Nanobody design against a Persephonella cytoskeletal protein

The target is a polymer-forming cytoskeletal protein from Persephonella, and the sequence here may be just one domain of it. The binder is a nanobody of 126 residues.

Target sequence: MGLFGKSHQPELPVESTKTTIISEGSFIKGDLKFSGSVHVDGEIEGTIICEQILTIGKTGKILGTIQADKLIISGLVEGEVDCNVLEVLTGGKFVGEAQYNEIMIEHQGAVEGTLKAKKGREPLAKIKKKEGDKKLPEGNEKLGLIG

Starting nanobody: QVQLVESGGGLVQAGGSLRLSCAASGNILRILLAGWYRQTPGSQRELVATIQFNSNGYAGNTNYVDSVKGRFTISGDNAKNTVYLQMSSLKPEDTAVYYCNLLVSTPDSKLYLAYWGQGTQVTVSS

Modelled complex:
Amino acid sequence: MGLFGKSHQPELPVESTKTTIISEGSFIKGDLKFSGSVHVDGEIEGTIICEQILTIGKTGKILGTIQADKLIISGLVEGEVDCNVLEVLTGGKFVGEAQYNEIMIEHQGAVEGTLKAKKGREPLAKIKKKEGDKKLPEGNEKLGLIG
Amino acid sequence: QVQLVESGGGLVQAGGSLRLSCAASGNILRILLAGWYRQTPGSQRELVATIQFNSNGYAGNTNYVDSVKGRFTISGDNAKNTVYLQMSSLKPEDTAVYYCNLLVSTPDSKLYLAYWGQGTQVTVSS
Repeated sequence: MGLFGKSHQPELPVESTKTTIISEGSFIKGDLKFSGSVHVDGEIEGTIICEQILTIGKTGKILGTIQADKLIISGLVEGEVDCNVLEVLTGGKFVGEAQYNEIMIEHQGAVEGTLKAKKGREPLAKIKKKEGDKKLPEGNEKLGLIG
Repeated sequence: QVQLVESGGGLVQAGGSLRLSCAASGNILRILLAGWYRQTPGSQRELVATIQFNSNGYAGNTNYVDSVKGRFTISGDNAKNTVYLQMSSLKPEDTAVYYCNLLVSTPDSKLYLAYWGQGTQVTVSS
């Protein structure tokens, strides 16, 4: 069945739709590297490097380190994440540390830990935060001199 | 129960300004991350800006999509559980429904959950 749900014909190679599926019930421990996209409904413990889209389905569970272009979490990810785009969908949970350029967390998506945008101005609060400065600094306020 | 209400949208001429507000109600202990997103009909929701808050509730890192850098400023008022988007030098391509997204915790849990508002329309006429 194709991505559109209208055909079972695999008319795919040109569209770069090579996706590895790790089915529910699988358990893999180790270091994994994928040049294409991956959808995980099983459990992985270790390091995953995915050059494209890594999707953790509702039953998927990752413990360890992830590097991906885009990470979509509907299941559980615990550990360290470095990606360009991070999405946490409803029902998804991320525990640990994540670095990303863009983030979107759907209603009731869950996080425990630290999120750090890789693209950002260095905040004035990072340099010096005083109780007298109750107002939060704005991104372009005070010239944002990041060179 | 946490609820978000966006306000401040409307019709404005190109070059004008608007300030969007997103007020959160409920028993909120901490906001970890807040963001503004926008969506036009037929498209996916697009990130506009995010702001992180440190453990003391003060602003940390901010991030903006390139098309709004220098024109939009995201900020927050932790005492009011409110996040703002100051929009200036508005262009017709900024026309969209703007949504607020907050990642918040309550006193009962270290878990942060994401909440979305219903959206506020911004229309920039040429």

The site consists mainly of the target's strands and loops from Asn101 to Arg121. The nanobody meets it with its framework as well as its three CDR loops. Numbering is sequential along each chain, not by an antibody scheme.

All structures are computed, and every verdict on binding is a prediction from how the modelled interface scored, not a measurement. Each variant makes its replacements in the template, the best design so far, and is compared with it.

1. What does Asn54Arg + Tyr112Arg do to the starting nanobody? The modelled interaction gets much weaker. Binder position 54, in CDR2, has no lasting contact either way. In CDR3, Arg112 keeps the backbone hydrogen bond to target Val111 but loses the tyrosine's packing there. The nanobody moves, and its Tyr115 leaves target His107. Lost packing may contribute, though neither replacement is tested alone.

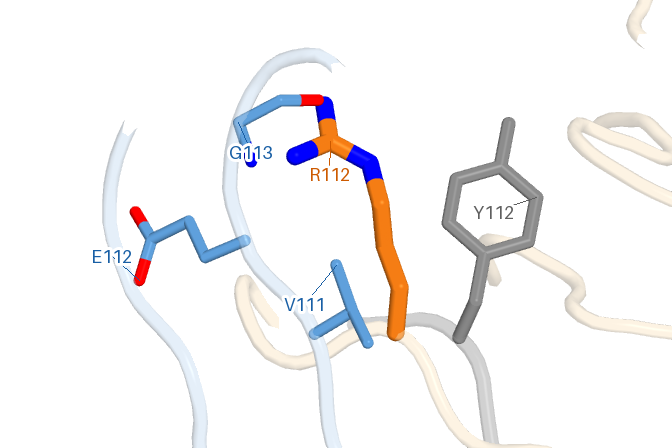
Tyr112Arg near target Val111, Glu112 and Gly113, with the old side chain gray, the new one orange and target residues blue. These views use one predicted model apiece and draw its polar contacts as dashes; the discussion ignores those that don't recur across predictions.

2. How does Leu111Met + Leu113Met fare in CDR3? It is far inferior by the score. The methionines keep the leucines' partners, target Lys93, Gln108 and Ala110, and binder Met111 also reaches target Val111 and Glu112. However, the nanobody settles differently and its Tyr112 stops packing against target Val111. Extra contacts from flexible side chains need not mean a better fit.

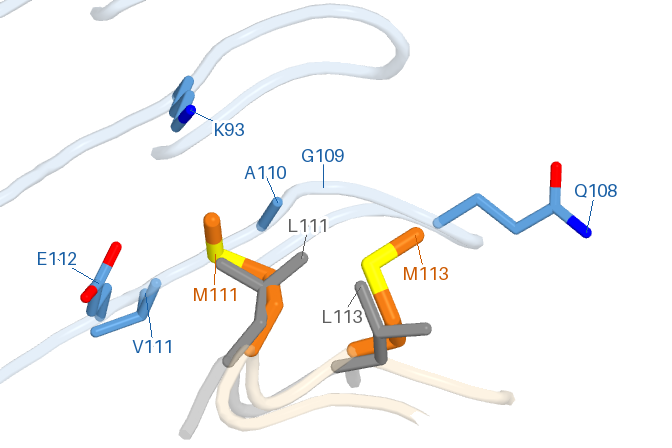
Leu111Met + Leu113Met with target Lys93 and Gln108 through Glu112.

3. What follows from Leu103Gln in CDR3? Predicted binding becomes much weaker. Binder Leu103 rests against target Ile105 and Val111, and with glutamine the nanobody cannot be placed reliably. A polar amide probably suits this hydrophobic patch poorly.

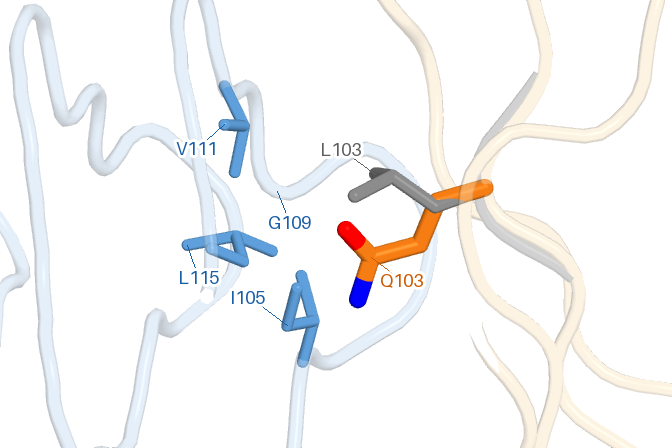
Leu103Gln laid onto the earlier pose, with target Ile105, Val111 and Leu115.

4. And Leu103Ala + Ala114Leu, both in CDR3? By the score, this variant falls far below the template. It has no dependable pose. Alanine shortens the side chain facing target Ile105 and Val111. Leucine adds bulk where binder Ala114 lies against target Ile105 and makes backbone hydrogen bonds with Gln108 and Gly109. Either a cavity or crowding could be responsible.

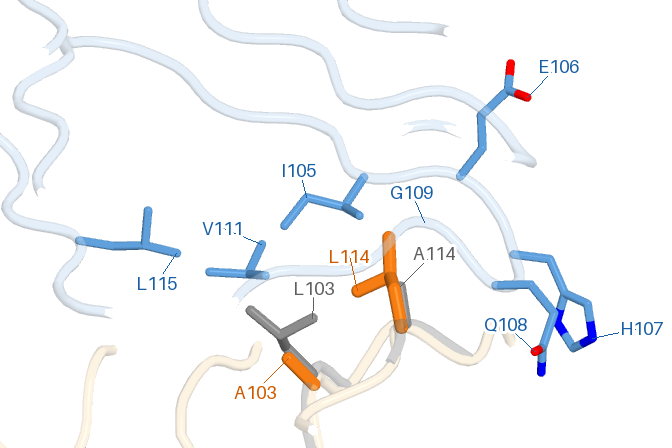
Leu103Ala + Ala114Leu laid onto the earlier pose, with target Ile105 through Gly109 and Val111.

5. What is the effect of Phe53Trp + Lys110Asp? The computed interaction weakens sharply, and its geometry becomes uncertain. Binder Phe53, in CDR2, has no persistent contact, while Lys110, in CDR3, only grazes target Val111 and Glu112. Aspartate might repel that glutamate, but such sparse contacts do not settle the cause.

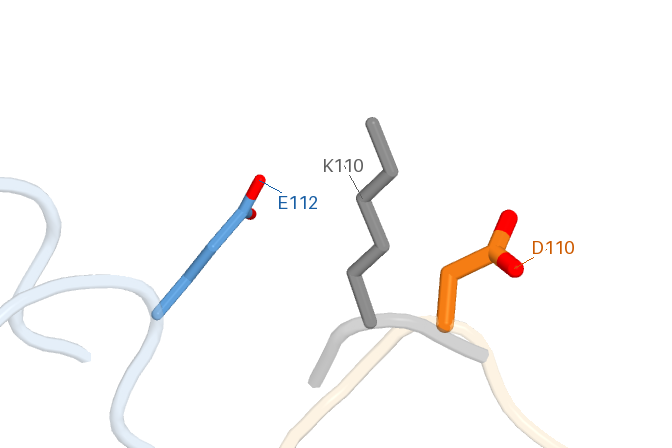
Lys110Asp laid onto the earlier pose, beside target Glu112.

6. How does Asn54Asp + Leu111Val compare? It is superior by the score and becomes the template. Binder position 54 stays clear of the target. At binder position 111, the shorter valine keeps target Ala110 and trades Lys93 for Glu112. The nanobody repositions, and its Gln52 gains a hydrogen bond to the backbone of target Ala117. A compact side chain may seat CDR3 better, but the two replacements cannot be credited separately.

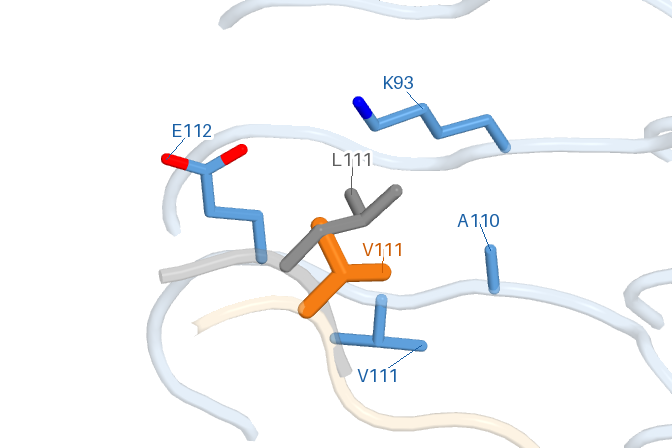
Leu111Val with target Lys93, Ala110, Val111 and Glu112.

7. What happens with Asn101Tyr in CDR3? The modelled interaction is much weaker. Binder Asn101 hydrogen-bonds to the backbone of target Ile105, whereas the tyrosine variant finds no reliable placement. The large ring probably does not fit where the small amide sits.

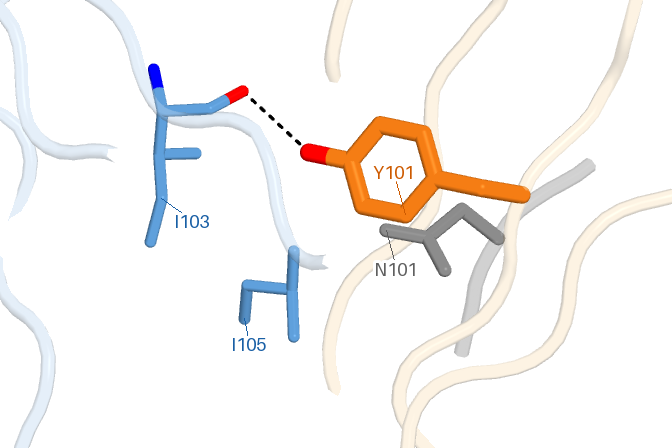
Asn101Tyr near target Ile103 and Ile105.

8. What does Leu113Tyr bring to CDR3? The modelled interaction gets stronger, and this variant is the new template. Tyrosine lies against target Gln108 and Ala110, as leucine does. With a change in pose, binder Tyr115 gains a hydrogen bond to target Gln108, while binder Val111 and Tyr112 lose packing against target Ala110 and Val111, respectively. The gain belongs to this one replacement, perhaps because a flat ring with a polar tip suits a partly polar surface.

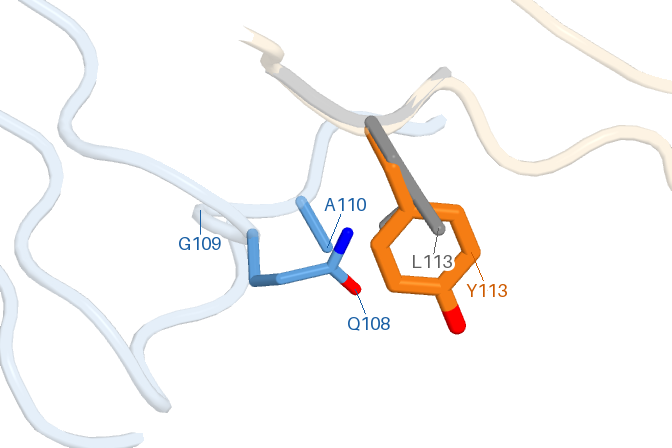
Leu113Tyr with target Gln108, Gly109 and Ala110.

9. Where does Asn101Val + Val111His stand? It is far inferior by the score, with no trustworthy pose. In this template, binder Asn101 only brushes target Ile105, and binder Val111 contacts target Lys93 and Glu112. The pair removes an amide from one spot and puts a bulkier, polar ring in the other. Either could unsettle CDR3.

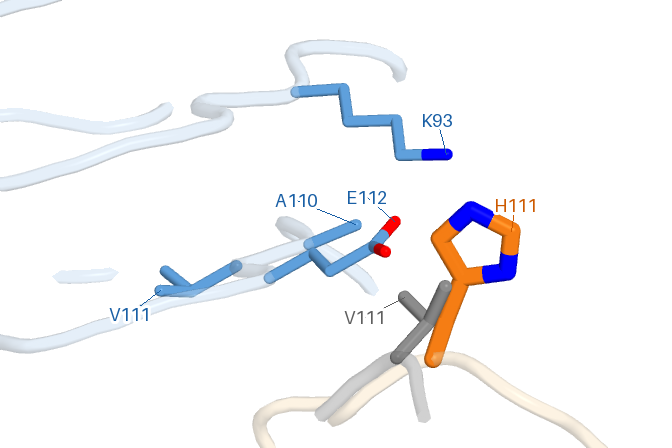
Val111His laid onto the earlier pose, with target Lys93, Ala110, Val111 and Glu112.

10. What comes of Gly57Asp + Tyr112Glu? Predicted binding weakens greatly. Binder position 57, in CDR2, makes no stable contact, and position 112 keeps its backbone bond to target Val111. As the nanobody moves, its Asn61 bonds to the backbone of target Ala117 and its Val111 regains target Ala110. However, binder Leu32 leaves target Leu115, and binder Tyr115 loses its bond to target Gln108. The added negative charge may be unfavorable, but the contacts give no clear explanation.

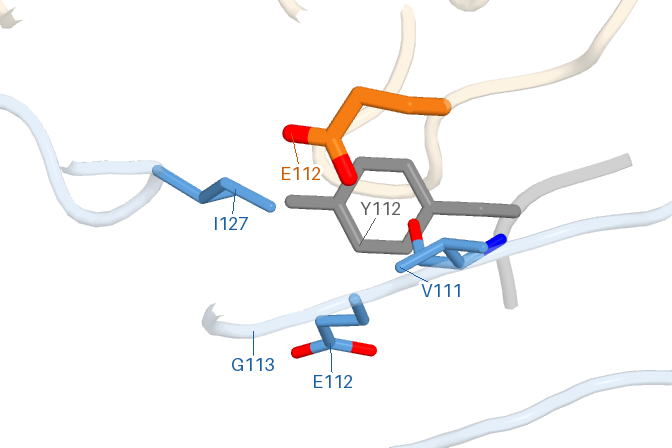
Tyr112Glu with target Val111, Glu112, Gly113 and Ile127.

11. How does Gln52Leu + Tyr112Ser turn out? It is far superior by the score, so both replacements enter the template. In CDR2, Gln52 hydrogen-bonds to the backbone of target Leu115, whereas Leu52 nestles against target Leu115, Lys116 and Ala117. Binder Ser112 preserves the backbone bond to target Val111.

In the adjusted pose, binder Leu33 meets target Leu115 and Leu32 leaves it. Binder Asn61 lies against target Ala117 and bonds to the backbone of Lys119, while binder Tyr115 loses its bond to target Gln108. Better hydrophobic packing around target Leu115 is a plausible reason for the gain, although the serine may contribute too.

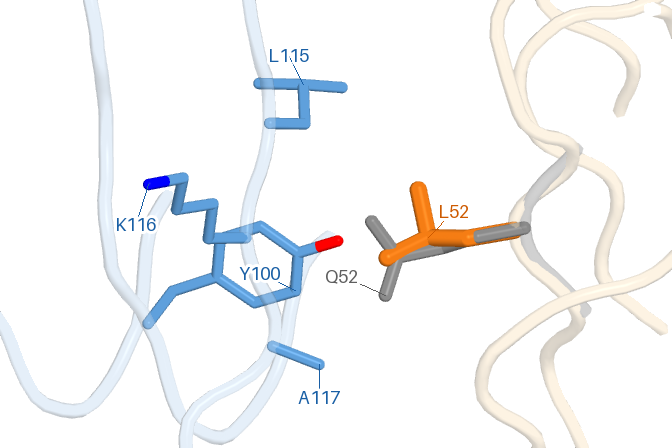
Gln52Leu, with the old binder laid onto the new pose, beside target Tyr100, Leu115, Lys116 and Ala117.

12. What about Leu52Asn + Ala59Tyr in CDR2? The computed interaction gets far weaker. Binder Asn52 exchanges the leucine's packing for hydrogen bonds to target Tyr100 and the backbone of Leu115. Binder Tyr59 leans on target Lys126, which alanine hardly reaches. The pose changes, parting binder Leu33 from target Leu115 and binder Asn61 from target Ala117 and Lys119. This fits a preference for a hydrophobic residue at binder position 52, without proving it.

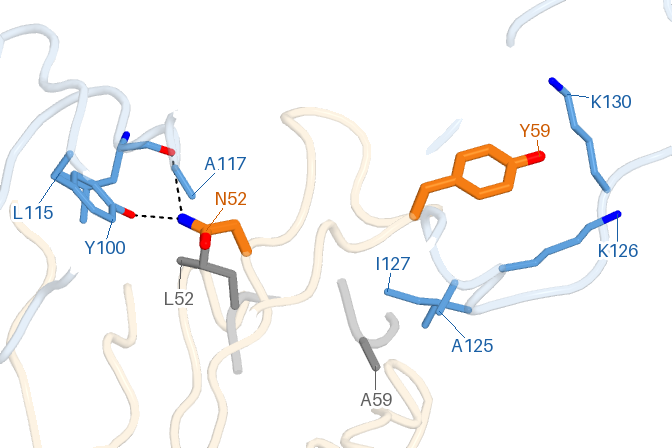
Leu52Asn + Ala59Tyr with target Tyr100, Leu115, Ala117 and Lys126.

13. How does Tyr58Gly + Val111Ile perform? The score puts it far beneath the template. In CDR2, glycine gives up the tyrosine's contacts with target Leu136 and Pro137. Binder Ile111 keeps target Lys93 and Ala110 but not Glu112. The nanobody also shifts, separating its Leu33 from target Leu115 and breaking its Asn61 bonds to target Lys119 and Glu122. Both replacements cost contacts, so either may matter.

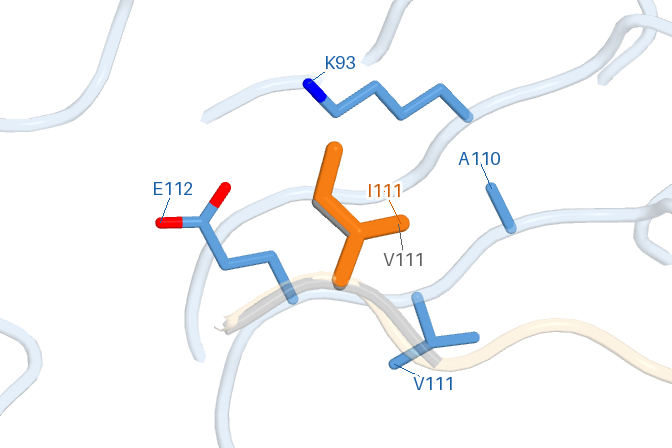
Val111Ile, with the old binder laid onto the new pose, beside target Lys93, Ala110, Val111 and Glu112.

14. What does Tyr58Met + Asn101Ile change? The modelled interaction gets weaker. Binder Met58 does not hold target Leu136 and Pro137, and Ile101 only skims target Ile105, its side chain unable to form the asparagine's hydrogen bond. Binder Trp116 gains a backbone hydrogen bond with target His107, but binder Asn61 loses its bond to target Glu122 and binder Asn63 leaves target Gly120. Hydrophobicity alone seems a poor substitute for the ring and the amide.

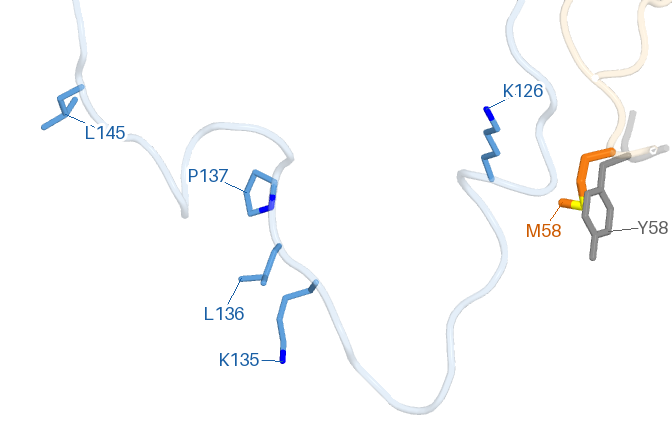
Tyr58Met with target Lys126, Lys135, Leu136 and Pro137.

15. What results from Leu33Lys in CDR1? The variant is greatly inferior by the score, and its placement is uncertain. Binder Leu33 sits against target Ile103 and Leu115. Lysine would bring a charge between these hydrophobic side chains, which is probably costly.

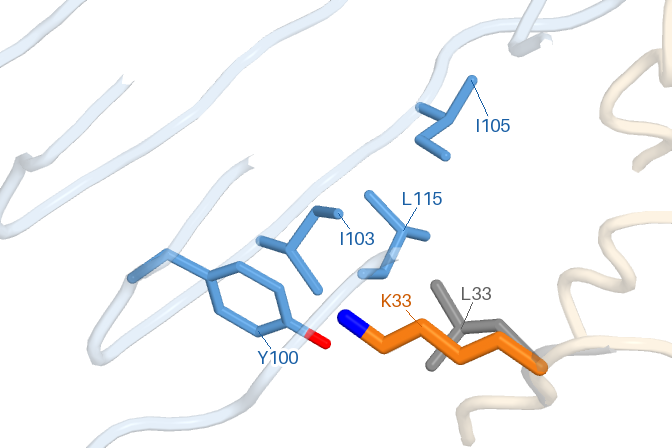
Leu33Lys laid onto the earlier pose, with target Tyr100, Ile103, Ile105 and Leu115.

16. How does the design respond to Tyr58Trp + Leu103Asp? Its predicted interaction becomes far weaker, with no convincing pose. Tryptophan enlarges the binder ring beside target Leu136 and Pro137, while aspartate puts a charge against target Ile105 and Val111. Since glutamine alone is so damaging at binder position 103, the aspartate is the likelier cause.

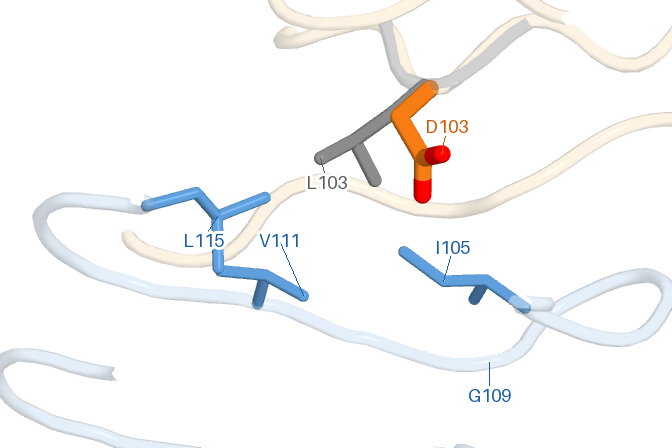
Leu103Asp laid onto the earlier pose, with target Ile105, Gly109, Val111 and Leu115.

17. What is the outcome of Tyr58Asn + Tyr113Pro? It scores as far inferior and cannot be positioned with confidence. The binder loses one ring facing target Leu136 and Pro137 and another facing Gln108 and Ala110. Proline may also distort CDR3 between residues 112 and 114, which both make backbone bonds to the target.

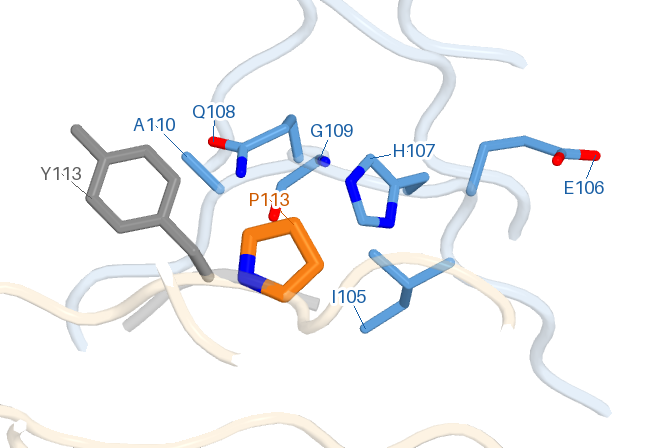
Tyr113Pro laid onto the earlier pose, with target Ile105 through Ala110.

18. What does Leu103Trp do in CDR3? The modelled interaction weakens severely, and no reliable pose emerges. Tryptophan is hydrophobic but much larger than the leucine that fits against target Ile105 and Val111. This spot appears to select for size as well as chemistry.

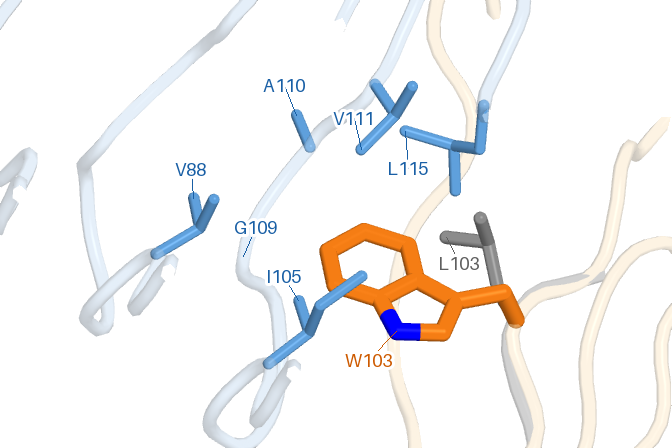
Leu103Trp laid onto the earlier pose, with target Val88, Ile105, Val111 and Leu115.

The best design overall is variant 11, which carries Gln52Leu + Asn54Asp + Leu111Val + Tyr112Ser + Leu113Tyr. It is far superior to the starting nanobody by the score, and its interface is predicted with confidence.

Final nanobody: QVQLVESGGGLVQAGGSLRLSCAASGNILRILLAGWYRQTPGSQRELVATILFDSNGYAGNTNYVDSVKGRFTISGDNAKNTVYLQMSSLKPEDTAVYYCNLLVSTPDSKVSYAYWGQGTQVTVSS

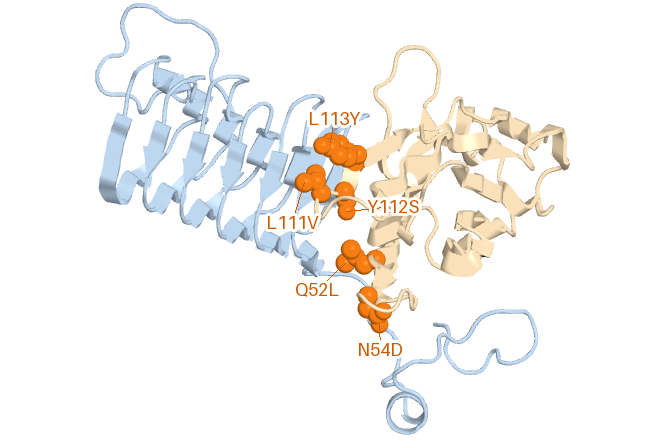
The whole final complex, with the target pale blue, the binder pale orange and side chains that differ from the start as orange spheres.

The predictions favor medium-sized aliphatic side chains over the target's hydrophobic strand residues: binder Leu103 against Ile105 and Val111, Leu33 against Ile103 and Leu115, and Leu52 against Leu115 through Ala117. They also favor tyrosine at binder position 113, over target Gln108 and Ala110. With evidence only from paired replacements, they lean toward binder Tyr58 beside target Leu136 and Pro137, and compact residues at binder positions 111, 112 and 114.

Hydrogen bonds to the target's backbone complete the modelled interface. They come from the backbone of binder Ser112 and Ala114, from binder Asn101, and from framework residues Tyr37, Asn61, Thr62, Asn63 and Trp116, which no variant changes.

The predictions argue most clearly against polar or oversized residues at binder position 103, lysine at 33 and a bulky ring at 101. Charges at binder position 112 and proline at 113 also look best avoided, though these appear only alongside other replacements.